# Reading a nanobody interface on a response regulator

The target is a response regulator transcription factor from the Terrabacteria group of bacteria, and the sequence shown may cover just one domain. The site is a helical surface mixing hydrophobic and acidic side chains, and the binder is a 113-residue nanobody.

Target sequence: MSIPQPSLDRAPRPVSPAPLRVIVADAYAATRDVIEQVLAGERRFSVVGTAATLEETLHLLEESEPDILLVDPWLSGPAGLPACLAAKQFRPHLLLVALLPDEREDYRRAAQAVGADAALQKRQIARRLVSTLQDVLRTRRQ

Starting nanobody: DVQLVESGGGLVQPGGSLRLSCAASESISSFIALAWYRQGPGEQRELVAVIYINGDTNYADSVKGRFTISRDNAKNMVYLLMSNLRPEDTAVYYCNRPAHTPWGQGTQVTVSS

Folding the sequences together gives this model.
Amino acid sequence: MSIPQPSLDRAPRPVSPAPLRVIVADAYAATRDVIEQVLAGERRFSVVGTAATLEETLHLLEESEPDILLVDPWLSGPAGLPACLAAKQFRPHLLLVALLPDEREDYRRAAQAVGADAALQKRQIARRLVSTLQDVLRTRRQ
Amino acid sequence: DVQLVESGGGLVQPGGSLRLSCAASESISSFIALAWYRQGPGEQRELVAVIYINGDTNYADSVKGRFTISRDNAKNMVYLLMSNLRPEDTAVYYCNRPAHTPWGQGTQVTVSS
Repeated sequence: MSIPQPSLDRAPRPVSPAPLRVIVADAYAATRDVIEQVLAGERRFSVVGTAATLEETLHLLEESEPDILLVDPWLSGPAGLPACLAAKQFRPHLLLVALLPDEREDYRRAAQAVGADAALQKRQIARRLVSTLQDVLRTRRQ
Repeated sequence: DVQLVESGGGLVQPGGSLRLSCAASESISSFIALAWYRQGPGEQRELVAVIYINGDTNYADSVKGRFTISRDNAKNMVYLLMSNLRPEDTAVYYCNRPAHTPWGQGTQVTVSS
């Protein structure tokens, strides 16, 4: 028995559309916990899975049909970059937000290389995660 | 429910070559990744090679330059071409989708002089 999935509908919805499905992929539990805590207060988003490894991330992408992937591009070292590119081809409507360490310079280039729709420093998750997601969604609805 | 059946293993001398095959019971064209793993005696299963839906590949450092993973979506097959084999490559080799169960029986590769 399959569980119905919320989906992003192109037609206008009533007052309470189904939440967007979010996967969080980061090696550190503290990062995953902060994201879950921040999004728990937001009706628009639902964290449907978390992953600590690249393999878990790929599994969730196939099994949970997410709308949004929040991912550290180096999750399992250099192998994470090709996996991010594959994820975008696998789900062309997937919104990918790269989670960057506090040092930004080299990591900003990597986010562009994986085709991220946005990038977010991990230290700014509590302050900027929701606004980052709102901006990405606004841009993609055009 | 996808069954993945490994074959092509055998006994080979150091420096030799083998091609492993993995036959899928269903279409593999929509799978994001397919991979080969191996497990030596008394060891944990380790990732050897992965091929993604877009054709990109990645390899464990111990096999880079010697092993090549490929997929043939039309035949529902995944291959591992192994060359310049070493005794430390001796293992049971498994094909699977990352983080999926069940595992197949695997195919034994033995590299011995």

All structures and binding outcomes here are computed, and none has been measured. Numbering runs sequentially along each chain, without an antibody scheme. Each round changes the nanobody and compares it with the reference, the best design so far.

## The CDR loops on the helical face

Q: Are p.Ala99Asn and p.His100Glu together predicted to strengthen the binder's hold?

A: No, predicted binding gets far weaker. In the reference, these CDR3 residues both hydrogen-bond to target His59, Ala99 through its backbone. The variant has no reliable pose. A new negative charge near target Glu62 and Glu63 could be repelled, but the two changes cannot be separated.

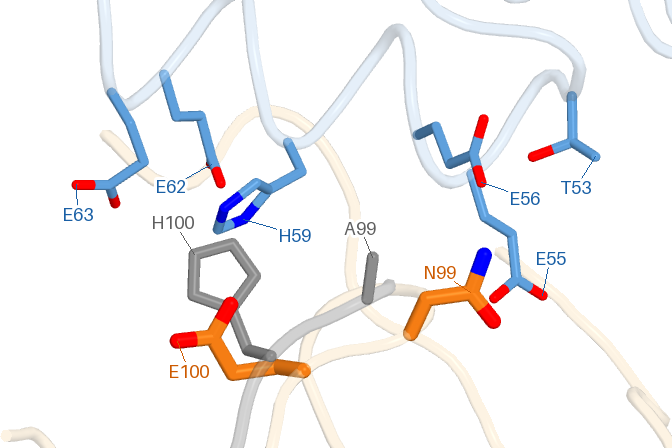
The changes p.Ala99Asn and p.His100Glu laid onto the earlier pose near target Glu55, His59, Glu62 and Glu63, with old side chains gray, new ones orange and target residues blue. The close-ups each come from a single predicted structure, whose polar contacts are dashed; some don't hold up in repeat predictions, and the text doesn't count them.

Q: Is p.Ala33Thr likely to damage the interface?

A: Yes, binding likely suffers badly. Ala33 in CDR1 only grazes target Leu58 and Glu62, yet with threonine the binder cannot be placed confidently. Those light contacts don't explain the loss, though a branched side chain may lack room.

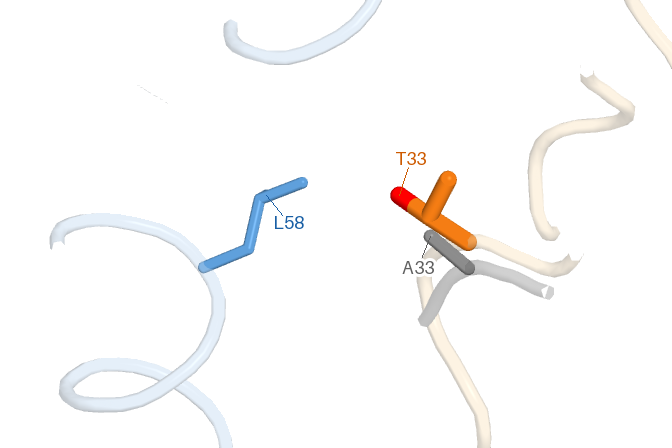
The change p.Ala33Thr beside target Leu58.

Q: Predicted gain, loss or no change from p.Asp56Pro?

A: Essentially no change. Asp56 in CDR2 skims target Pro82 and Leu85, while proline skims only Pro82. Binder Ile53 settles against target Ala86, with no net benefit.

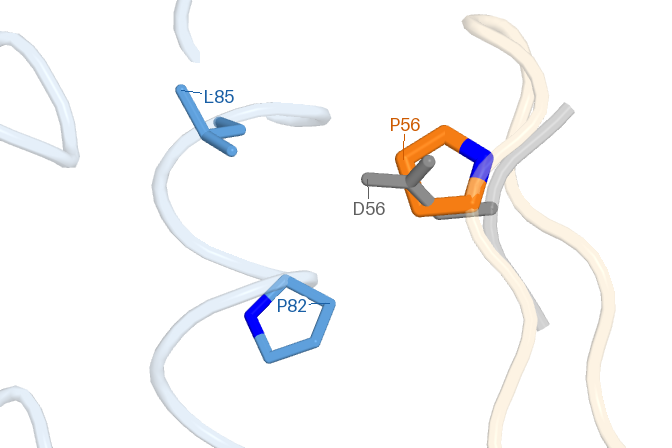
The change p.Asp56Pro near target Pro82 and Leu85.

Q: Would p.Ile53Leu likely compromise the binder's hold?

A: Yes, the predicted hold weakens. Ile53 in CDR2 lightly touches target Ala86 and Phe90, and the leucine variant finds no dependable pose. Such faint contacts leave the cause unclear.

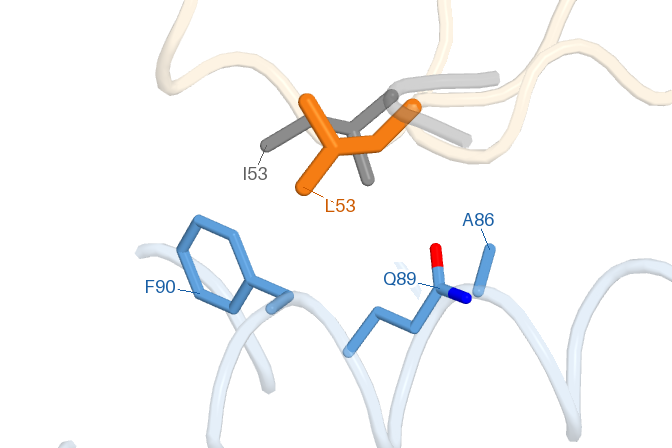
The change p.Ile53Leu near target Ala86, Gln89 and Phe90.

## The hydrophobic patch around target Leu58

Q: Are p.Ile32Ser and p.Asn58Tyr together expected to strengthen binding?

A: No, predicted binding falls sharply, and the pose becomes uncertain. Ile32 in CDR1 nestles among target Leu58, Glu62, Ala86, Ala87 and Phe90, while Asn58 in CDR2 rests on target Ala79. Serine may leave the patch unfilled, or tyrosine may crowd its surroundings.

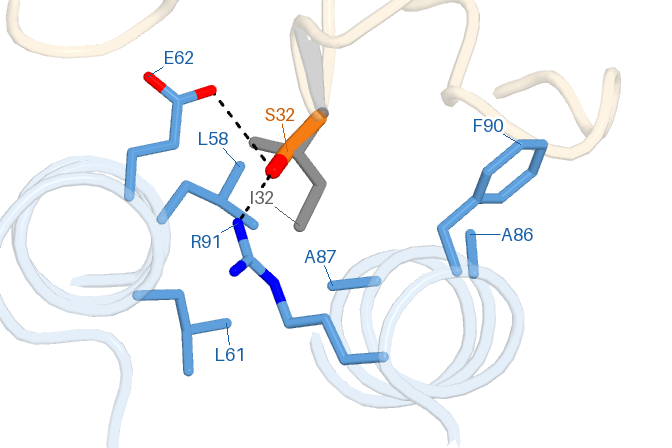
The change p.Ile32Ser among target Leu58, Leu61, Glu62, Ala86, Ala87 and Phe90.

Q: Is p.Pro98Val likely to harm the interface?

A: Yes, binding likely suffers. Pro98 in CDR3 lies against target Glu55 and Leu58, and valine yields no trustworthy pose. Both are nonpolar, so proline's ring may matter for shaping the loop.

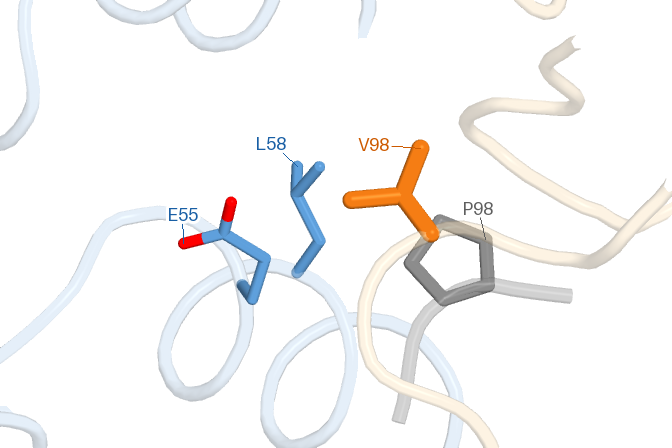
The change p.Pro98Val beside target Glu55 and Leu58.

Q: Gain, loss or no change in predicted binding from p.Tyr52Ser?

A: A large loss. Tyr52 in CDR2 spreads across target Leu58, Pro82, Ala83 and Ala86. Serine is probably too small to cover that nonpolar surface, and no convincing pose emerges.

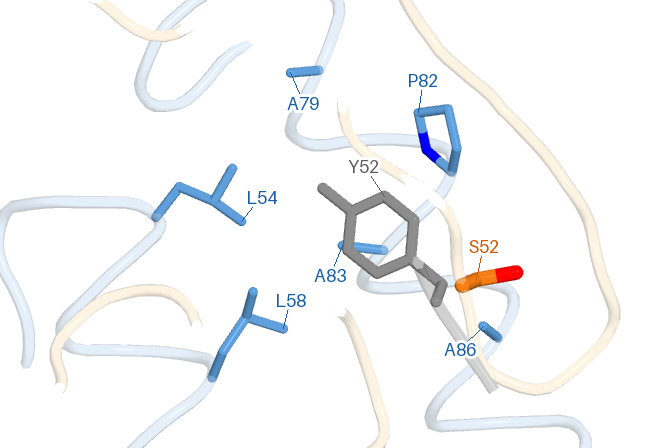
The change p.Tyr52Ser facing target Leu58, Pro82, Ala83 and Ala86.

Q: Would p.Ile32Leu likely compromise the hold?

A: Unlikely; the hold would probably tighten greatly. Leucine keeps the packing on target Leu58, Glu62, Ala86 and Phe90 and the backbone hydrogen bond to Glu62, but trades Ala87 for Leu61. Branching one carbon farther out may fit this hollow better. The variant becomes the reference.

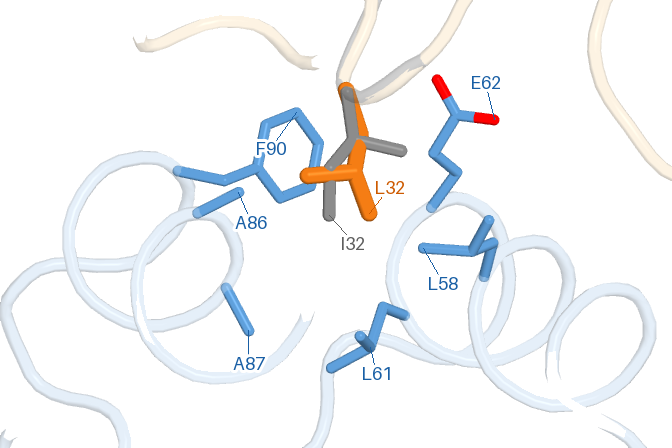
The change p.Ile32Leu among target Leu58, Leu61, Glu62, Ala86, Ala87 and Phe90.

## CDR3 and the acidic edge

Q: Is p.His100Arg predicted to strengthen the binder's grip?

A: Yes, modelled binding strengthens. In the current reference, His100 leans on target His59 and hydrogen-bonds to Glu63. Arginine stays against His59, hydrogen-bonds to it, and forms salt bridges with Glu62 and Glu63. Its reach and positive charge appear to suit this edge, and the change is carried forward.

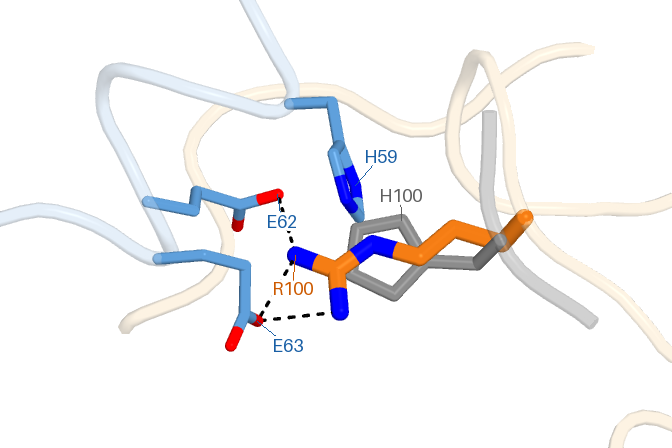
The change p.His100Arg beside target His59, Glu62 and Glu63.

Q: Would p.Arg100Ser be expected to damage the interface?

A: Yes, binding likely suffers. Short, neutral serine loses the salt bridges and only brushes target His59, supporting the idea that reach and charge matter here. Arg100 stays.

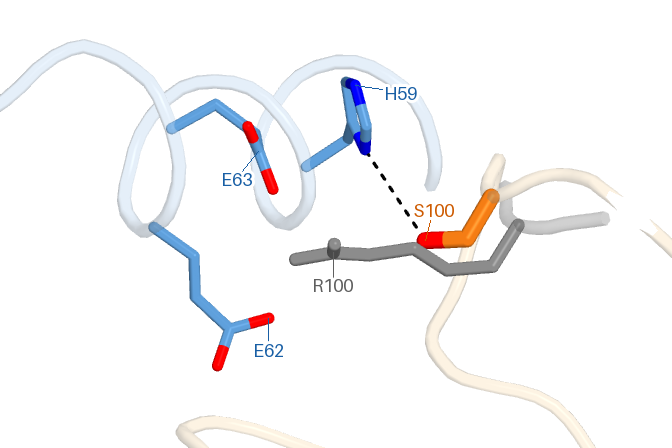
The change p.Arg100Ser near target His59, Glu62 and Glu63.

Q: Predicted gain, loss or no change from p.Pro98Glu?

A: A large loss, with no credible pose. Proline's packing on target Glu55 and Leu58 is again disturbed. As with valine, the loop may miss the ring, and a negative charge beside Glu55 could add to the cost.

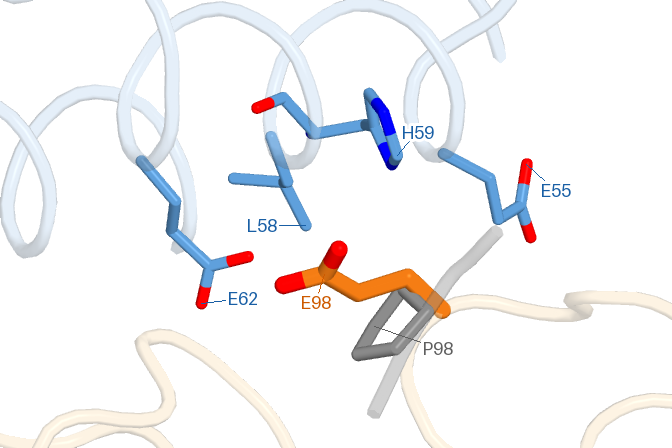
The change p.Pro98Glu near target Glu55, Leu58, His59 and Glu62.

## The CDR2 and CDR3 margins

Q: Would p.Asp56Gly likely loosen the hold?

A: Unlikely; the hold probably stays the same. Glycine gives up the faint contacts with target Pro82 and Leu85, while binder Asn58 gains a hydrogen bond to the backbone of target Ala79. As proline suggested, this side chain seems to contribute little.

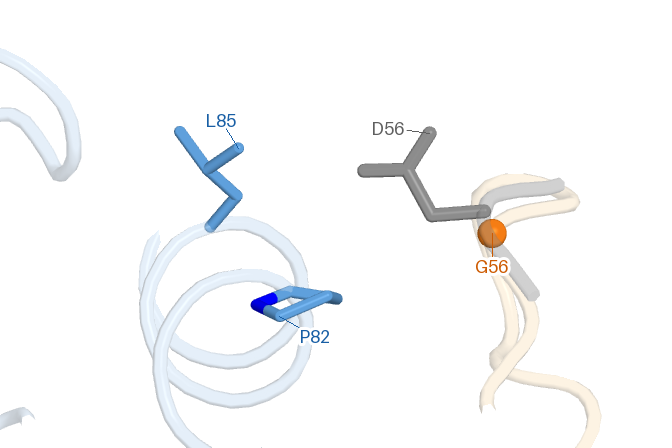
The change p.Asp56Gly near target Pro82 and Leu85.

Q: Is p.Ile53Asn predicted to strengthen binding?

A: No, predicted binding stays roughly where it was. Ile53 now rests on target Phe90, and asparagine does too, although binder Tyr52 loses its packing on target Pro82. The contacts don't explain why asparagine is tolerated when leucine, in an earlier reference, is not.

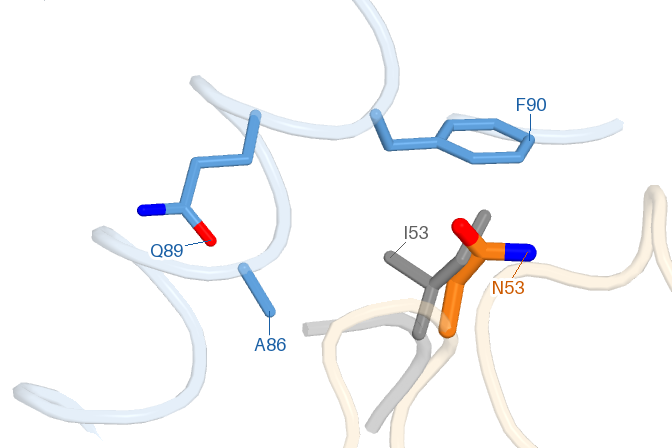
The change p.Ile53Asn near target Ala86, Gln89 and Phe90.

Q: Are p.Asn58Ser and p.Ala99Gly together likely to damage the interface?

A: No, they likely benefit binding. Serine rests on target Ala79 as asparagine does, while glycine reduces alanine's packing on target Glu55 and His59 to a light touch. The contacts don't account for the gain, and neither change can be credited alone. Both enter the reference.

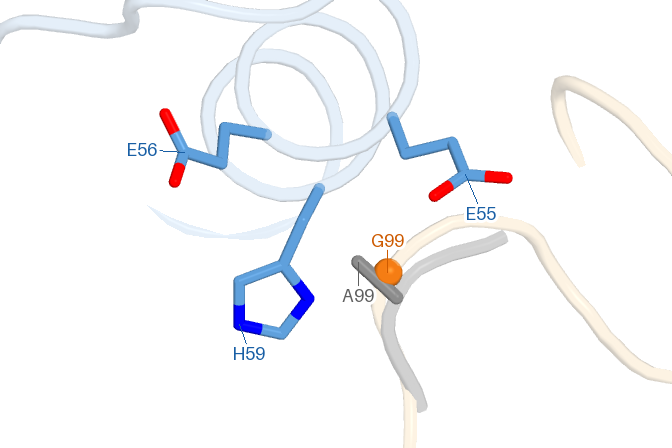
The change p.Ala99Gly near target Glu55, Glu56 and His59.

## CDR1 and CDR2 along the helices

Q: Gain, loss or no change expected from p.Leu32Tyr?

A: A large loss. Tyrosine reaches target Ala87 and hydrogen-bonds to Arg91, but leaves Leu58 and Ala86. Binder Tyr52 also loses target Leu58. The ring seems too bulky, disturbing packing that the new hydrogen bond cannot replace.

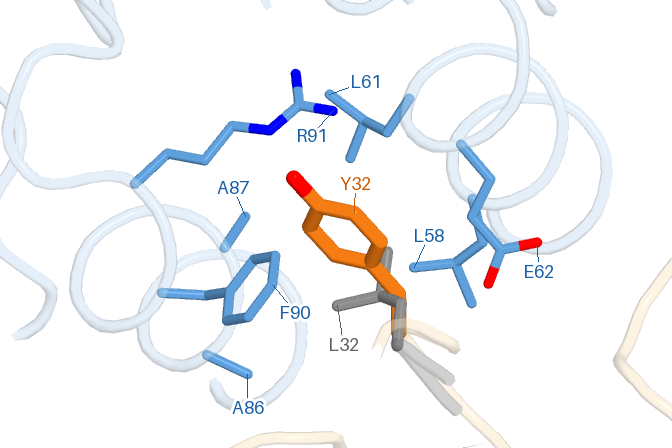
The change p.Leu32Tyr among target Leu58, Leu61, Glu62, Ala86, Phe90 and Arg91.

Q: Would p.Thr57Trp likely compromise the hold?

A: Unlikely; the hold probably stays about the same. Both side chains at this CDR2 position merely graze target Pro82, so the added bulk seems to go unused. Binder Gly99 gains a backbone hydrogen bond to target His59, without a net benefit.

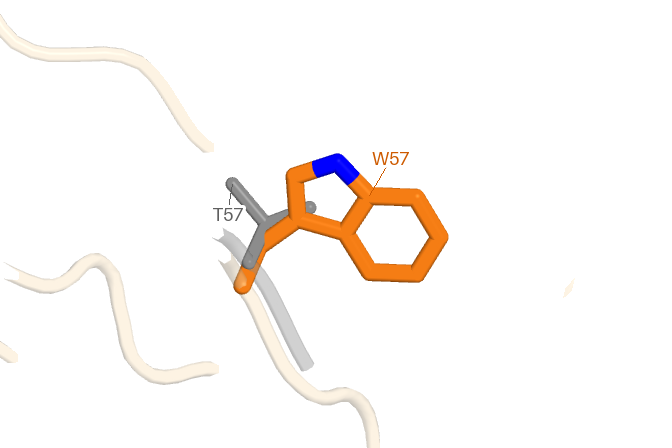
The change p.Thr57Trp, with no target residue close enough to be drawn.

Q: Is p.Leu32Met predicted to strengthen the hold?

A: No, predicted binding gets far weaker. Methionine keeps all of leucine's partners and adds target Ala87, so the contacts don't explain it. A flexible, unbranched chain may simply fit less snugly.

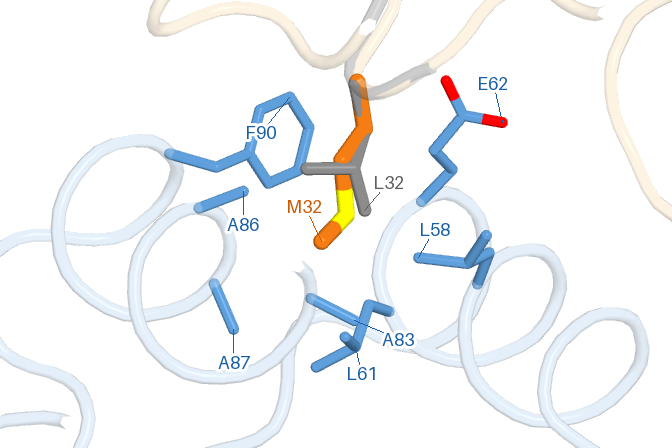
The change p.Leu32Met among target Leu58, Leu61, Glu62, Ala86, Ala87 and Phe90.

## What this target wants

The best design carries p.Ile32Leu, p.Asn58Ser, p.Ala99Gly and p.His100Arg. It has a confidently modelled interface and is predicted to bind far better than the start.

Final nanobody: DVQLVESGGGLVQPGGSLRLSCAASESISSFLALAWYRQGPGEQRELVAVIYINGDTSYADSVKGRFTISRDNAKNMVYLLMSNLRPEDTAVYYCNRPGRTPWGQGTQVTVSS

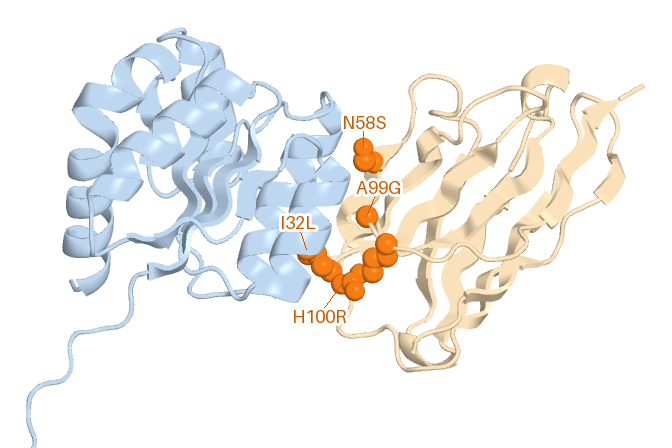
The whole final complex, with the target pale blue, the binder pale orange and side chains that differ from the start as orange spheres.

On the hydrophobic patch, the predictions favor binder Leu32 against target Leu58, Leu61, Ala86 and Phe90, with the broad ring of binder Tyr52 alongside. Shape appears decisive, since isoleucine, methionine and tyrosine all fall well short of leucine.

At the acidic edge, they favor a long, positive side chain at binder position 100, bridging target Glu62 and Glu63, and proline at 98. Binder Arg97 also pairs with target Glu62, and framework Tyr37 hydrogen-bonds to target Glu55, though neither is varied here. Small residues at binder positions 58 and 99 are favored as a pair.

Binder positions 56 and 57 look tolerant, while 53 accepts asparagine but not leucine in the designs tried. The predictions argue against enlarging Ala33, shrinking Tyr52 or Arg100, replacing Pro98, or bringing negative charge into this stretch of CDR3.